Scientist: The site on this bacterial tetratricopeptide repeat protein mixes nonpolar side chains, exposed loop backbone and charged helical residues. How does a binder cover the greasy parts while satisfying the polar ones?

The target sequence is: MSYTLFARALIVAGAMSLGAASAHAEEVAGYVKDLYHGWAHVRYEVDAKEQEKGYQNLKGQADQAVDAHPEDPNVWIWKGVITSTYAGAKGGLKALSLVKEARDCFEKAMALNANAFGGSAYTSLGALYYQVPGWPLSFGDDKEAGKLLRKGLEINPDGIDANFFYGDYLREQGDLKQAKLYLEKALQATPRPDRQVADAGRRGEIQALLKKMK

The starting 64-residue minibinder is: MSDKKRRKLEAQEFMAGYLAFMFKSLDEAEEAGASEEAVERLLNAHFDFFYDYLKEVNKGIITF

This is the structural model for those sequences.
């Protein structure tokens, strides 16, 4: 067997192994992709008066996804995000139960894998804590929000959402100088693979928020 | 303070005060010798008020 033929076989085997591992390691399950593509579409591409129904339908899809894949932390994260967004669109008494359900989803995801989806369970739960009313209406707590959001940044220090929600939290706390720093850092985030609609929508929201802050 | 934060805090303060008022009104009715039916009607009136108030509260204050 020639040395040249042997060397070619090693290069091909290495490339196939790296390519297979790389493709597999980067692939998010299709049922998770369906949820976050659907969410970005309703959030940024559906008319405002139709968004509540869109989130309601997505919640049903997310409920089915967790029933089918209860051990996948990513499906719990996306059910939590969809349920939180639906609560915001719905309002009223139903929103109070929906935000508790969303918290339970994020806590389940953290129990399965704390680092799943770039620490999104921490970032999202932290966002709930500073946005949801506190006692007696619900569980809102700015101190707990800060702890959770900082944990999300620890896991994903350069992520668009980790920096956006911490920046928005700081703005709500009145720390406008630090808020601007984190919002500007969010704009420097690299585009997320397969999330172009969400990235564009979030970037537009960050830019609008910075403009209001002068 | 943002408009969202102000609305959230106003709702919290209003509801805390209203719950204290509701329980006080129920306690005073019982101390005054109100029948069980009269206390139930008072509780139902409070629930009707809660329902009307809560229909519009929290809308738009949660965004992801």
């Amino acid at each position: 067997m020639s040395y040249t033929l042997f060397a070619r076989a090693l290069i091909v085997a290495g490339a196939m192994s790296l390519g297979a591992a790389s493709a597999h390691a980067e692939e998010v399950a299709g049922y998770v992709k369906d949820l976050y593509h659907g969410w970005a579409h309703v959030r940024y591409e559906v008319d405002a008066k139709e968004q509540e129904k869109g989130y309601q339908n997505l919640k049903g899809q997310a409920d089915q996804a967790v029933d089918a894949h209860p051990e996948d932390p990513n499906v719990w994260i996306w059910k939590g995000v969809i349920t939180s967004t639906y609560a915001g669109a719905k309002g009223g008494l139903k929103a109070l139960s929906l935000v508790k359900e969303a918290r339970d989803c994020f806590e389940k995801a953290m129990a399965l894998n704390a680092n799943a989806f770039g620490g999104s369970a921490y970032t999202s739960l932290g966002a709930l804590y500073y946005q949801v009313p506190g006692w007696p209406l619900s569980f809102g707590d700015d101190k707990e929000a800060g702890k959770l959001l900082r944990k999300g940044l620890e896991i994903n220090p350069d992520g668009i959402d980790a920096n956006f929600f911490y920046g928005d939290y700081l703005r709500e706390q009145g720390d406008l100088k630090q808020a601007k720093l984190y919002l500007e850092k969010a704009l420097q985030a690299t585009p997320r693979p397969d999330r172009q609609v969400a990235d564009a929508g979030r970037r537009g929201e960050i830019q609008a928020l910075l403009k209001k802050m002068k | 303070m943002s408009d969202k934060k102000r609305r959230k805090l106003e709702a919290q303060e209003f509801m805390a005060g209203y719950l204290a008022f509701m329980f006080k009104s129920l306690d005073e009715a019982e101390e005054a010798g109100a029948s069980e039916e009269a206390v139930e009607r008072l509780l139902n009136a409070h629930f009707d008020f809660f329902y009307d108030y809560l229909k519009e509260v929290n809308k738009g204050i949660i965004t992801f």

Colleague: All structures and binding effects here are computed, with none measured in a laboratory. Initially, the binder's first helix lies along target loop residues V132 to L137, and its second meets target L93. Its tail ends in F64, which sits against target S84, S124, A127 and L128. Each variant is made from, and compared with, the best design so far, the incumbent.

Scientist: What do Q12E in the first helix and F64I in the tail do?

Colleague: Predicted binding is weaker, so the start remains the incumbent. Binder Q12 had hydrogen-bonded to the backbone of target G134, and F64's backbone to target R43. The variant cannot be placed reliably, so its contacts are unknown and the blame stays undivided.

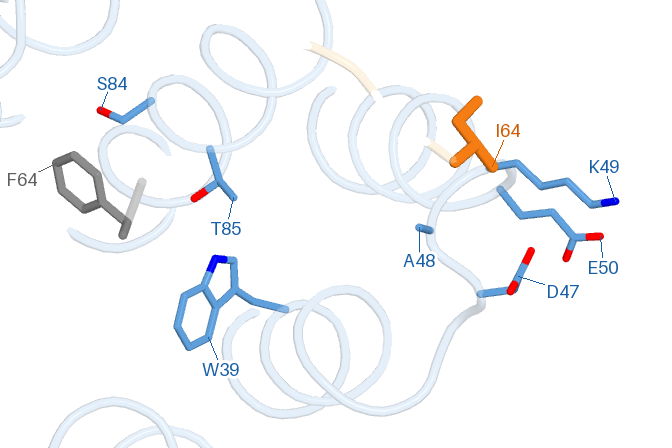
F64I, overlaid on the earlier pose near target W39, S84 and T85, with the old side chain gray, the new one orange and target residues blue. Throughout, dashed lines are the polar contacts of just the one model drawn; some don't hold up in repeat predictions, and the text doesn't count them.

Scientist: And Y51D, in the second helix?

Colleague: Predicted affinity increases, and D51 is carried forward. The tyrosine had no stable partner, whereas aspartate touches target L93 and hydrogen-bonds to its backbone. A short acceptor plausibly anchors this helix, where binder L54 and K55 now reach target L96 and G92, although binder K5 lets go of target E172.

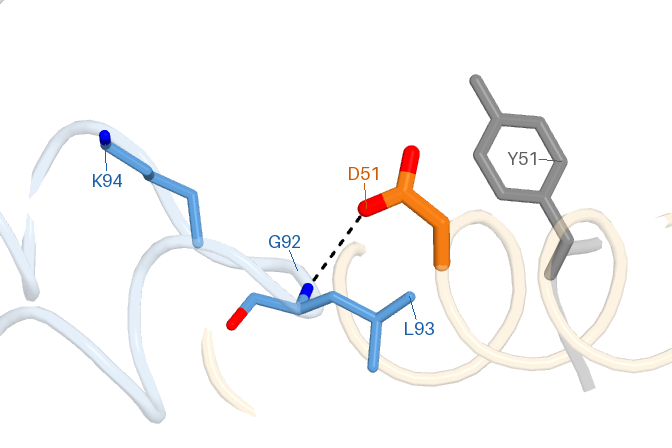
Y51D beside target G92, L93 and K94.

Scientist: What about I61K in the tail?

Colleague: It is computed to be strongly unfavorable and is dropped. Isoleucine only grazed target Q131, and the lysine variant has no dependable pose. That slight contact does not explain so large a loss.

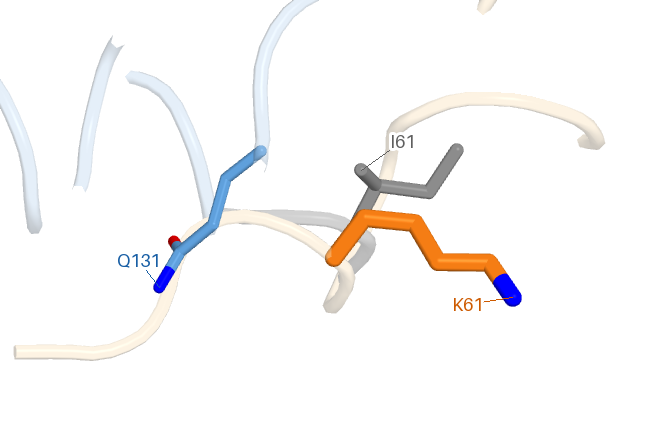
I61K with target Q131.

Scientist: Suppose F64I comes with F21G, in the first helix?

Colleague: Predicted affinity decreases, and neither is kept. Isoleucine retains target S84, A127 and L128 but loses V81, S124 and the hydrogen bonds to R43 and R202. It probably fills the pocket less well. Binder position 21 makes no lasting contact either way, but glycine could also loosen its helix.

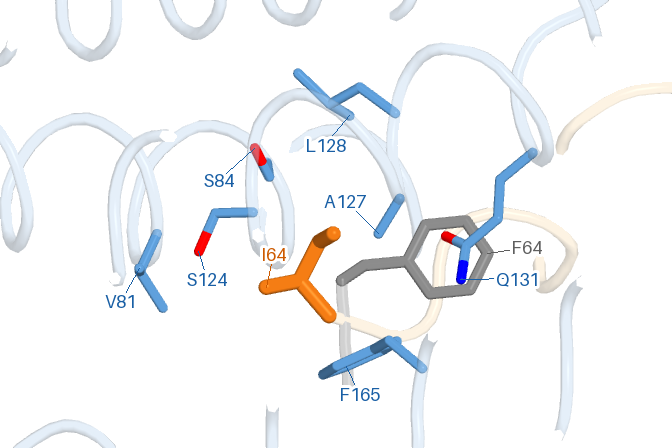
F64I among target V81, S84, S124, A127 and L128.

Scientist: How do K8Q and N58H, one in each helix, fare?

Colleague: Predicted binding is much weaker, so the incumbent stands. Binder K8 bonded to the backbone of target Y130 and Q131, and glutamine keeps only the latter. Histidine gives up N58's contacts with target G91 and G92, and the tail loses contacts too. Neither substitution can be singled out.

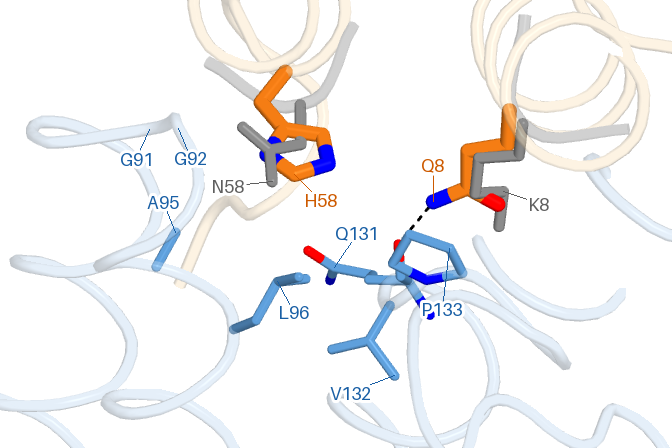
N58H and K8Q with target G91, G92, Q131 and P133.

Scientist: Does M15Y in the first helix matter?

Colleague: Predicted affinity is essentially unchanged, and methionine stays. Tyrosine adds target P136 to the existing L137 contact, but binder A16 and L19 lose P136, and F64 loses its bond to target R43. The larger ring seems merely to redistribute the packing.

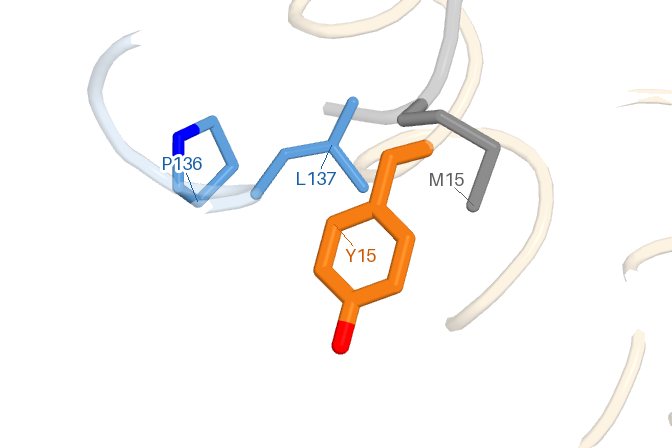
M15Y against target P136 and L137.

Scientist: What of A11G in that helix, with K59I in the tail?

Colleague: The pair is computed to be highly unfavorable and is discarded. Binder A11 brushed target L137, while K59 rested on target A89 and G91. No trustworthy pose emerges. Glycine may destabilize the helix, or branched isoleucine may distort the start of the tail.

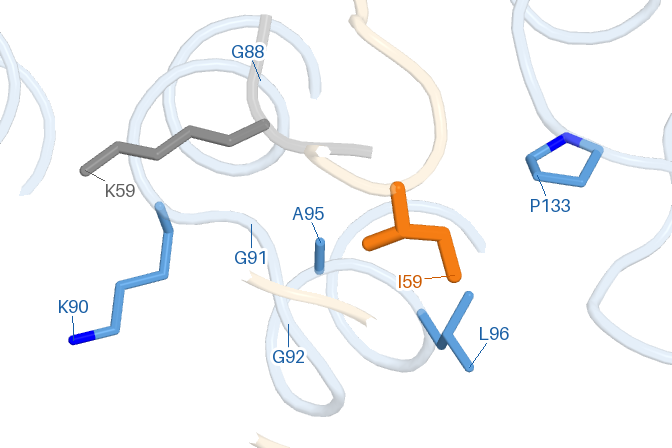
K59I, overlaid on the earlier pose near target G88, K90 and G91.

Scientist: And trimming the tail's isoleucine with I62V?

Colleague: Predicted binding is about the same, so I62 remains. Valine keeps target S84 and loses V132, which binder K8 now touches. A slightly smaller nonpolar side chain appears to be tolerated.

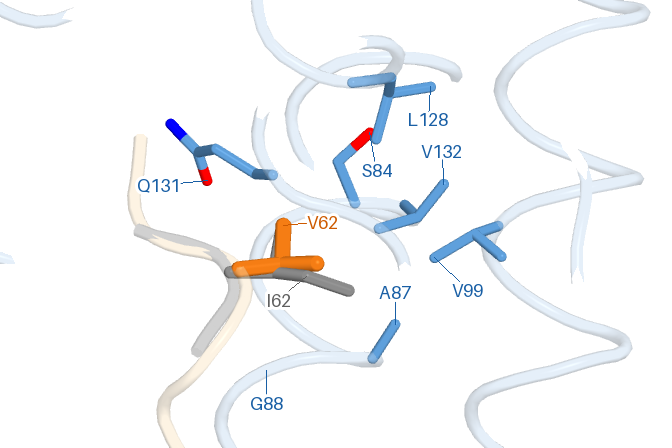
I62V near target S84, A87, G88 and V132.

Scientist: What does F50I do in the second helix?

Colleague: Predicted binding is stronger, and I50 joins D51 in the incumbent. Both side chains lie against target L93, while far away binder S2 gains target E172 and K5 bonds to target Q173. Isoleucine may let the binder settle differently, though the local contacts do not explain the gain.

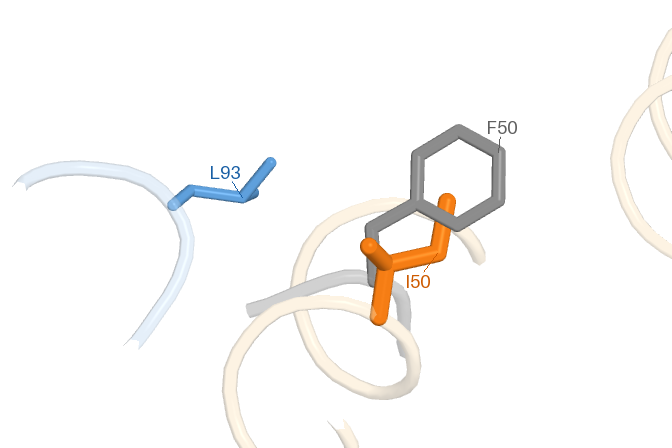
F50I beside target L93.

Scientist: How about A16L in the first helix?

Colleague: Predicted affinity decreases, so alanine is retained. Leucine meets the same target W135 and P136, but binder K59 loses its packing and G60 its backbone bond to target G88. The added bulk may lever the tail away.

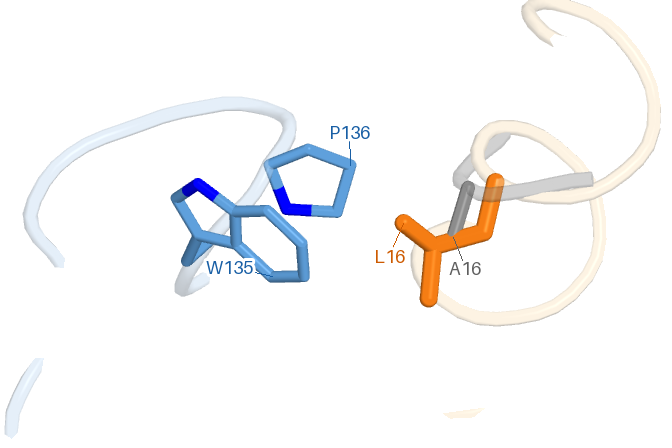
A16L against target W135 and P136.

Scientist: And K8V on its own?

Colleague: It is computed to be roughly neutral, and lysine stays. Valine trades a hydrogen bond to the backbone of target Y130 for packing against P133, while binder S2 and K5 lose their recent contacts. That lysine bond therefore looks replaceable.

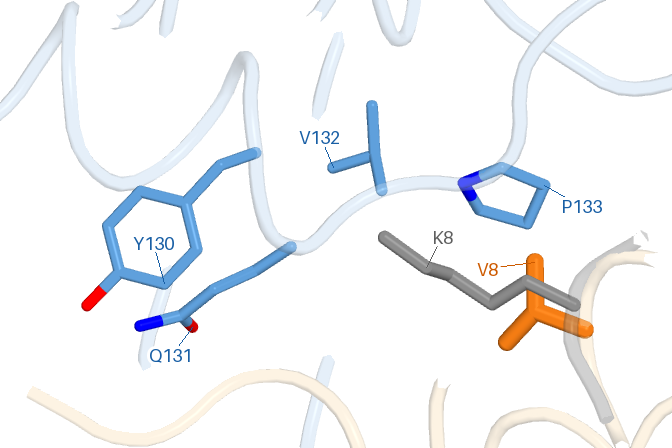
K8V with target Y130, Q131, V132 and P133.

Scientist: What happens when Q12E is paired with I62N?

Colleague: Predicted affinity decreases sharply, and both are rejected. Glutamate keeps the bond to target G134 but loses W135. Asparagine exchanges packing on target V132 for hydrogen bonds with R43 and Q131, and the binder shifts. Removing water from these more polar groups may cost more than the bonds repay, though the two effects are not separated.

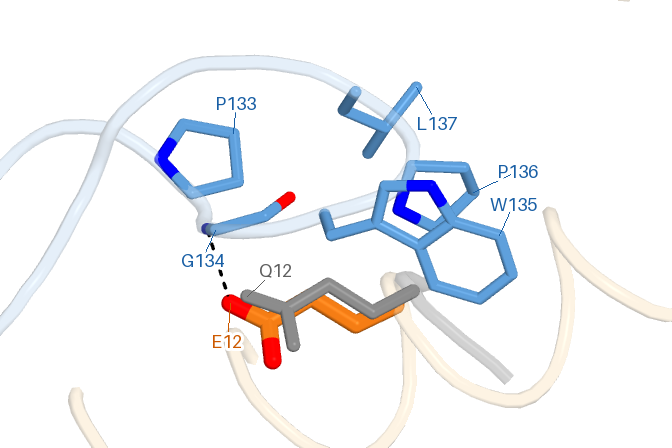
Q12E along target P133, G134 and W135.

Scientist: What about I50N with F64W?

Colleague: Predicted binding is far weaker, leaving the incumbent in place. Asparagine still meets target L93, a polar group against a greasy one. Tryptophan reaches target W39, T85 and F165 but leaves A127 and L128, and its backbone bond moves from R202 to R43. Either mismatched polarity or an oversized ring could be responsible.

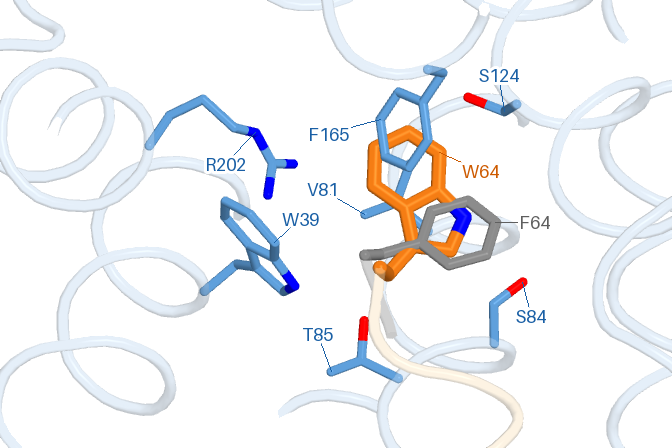
F64W among target W39, V81, S84, T85, S124 and F165.

Scientist: And K4R in the first helix, with N58L in the second?

Colleague: Together they are computed to be favorable, and both are carried forward. Lysine hardly reached target E172. Arginine forms salt bridges with target D168 and E172 and lies against Q131, despite the positive R171 nearby. Leucine surrenders the bond to target G92 and only skims P133 and L137. The salt bridges are an appealing explanation, but neither substitution appears alone.

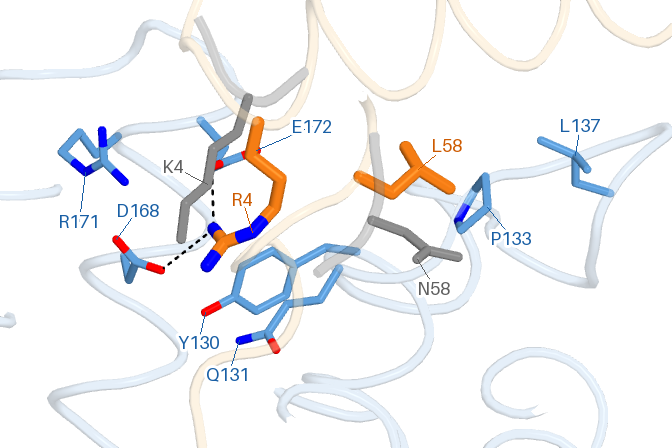
K4R and N58L with target Q131, P133, L137, D168, R171 and E172.

Scientist: What follows from the neighboring I50L and D51W?

Colleague: Predicted affinity decreases greatly, and neither is adopted. Leucine has no steady hold on target L93. Tryptophan touches L93 but lacks aspartate's bond to its backbone, and binder L54 loses target G92 and L137. Either change might unseat the second helix.

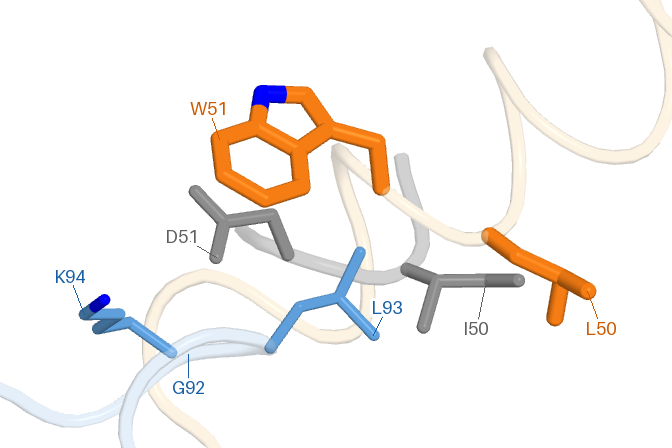
D51W and I50L beside target G92, L93 and K94.

Scientist: Which design ranks highest overall?

Colleague: The one carrying K4R, F50I, Y51D and N58L. Its predicted binding is much stronger than the start's, and its interface is modelled with confidence.

Its sequence is: MSDRKRRKLEAQEFMAGYLAFMFKSLDEAEEAGASEEAVERLLNAHFDFIDDYLKEVLKGIITF

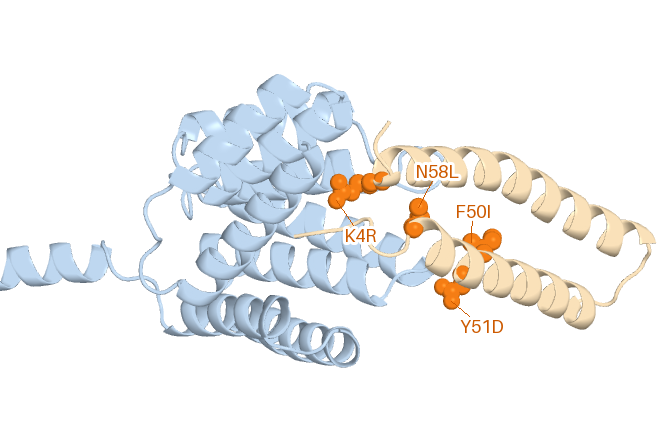
The final complex, with the target pale blue, the binder pale orange and the side chains that differ from the start as orange spheres.

Scientist: So what does this target want from a binder?

Colleague: In the first helix, the predictions favor arginine at position 4 facing target D168 and E172, though it was only seen together with leucine at 58. Binder Q12 bonds to the backbone of target G134 and W135, while M15, a small A16 and L19 cover the nonpolar part of that loop. In the second helix, they favor isoleucine at 50 against target L93, with a short acceptor, aspartate, at 51 for its backbone. In the tail, they favor isoleucine or valine at 62 and phenylalanine in the pocket at 64.

Valine at binder position 8 and tyrosine at 15 are tolerated without benefit. The predictions argue against bulk at 16 and lysine at 61. Less certainly, since these came in pairs, they disfavor glutamate at 12, asparagine at 50 or 62, tryptophan at 51, new glycines in the first helix, and isoleucine or tryptophan in place of F64.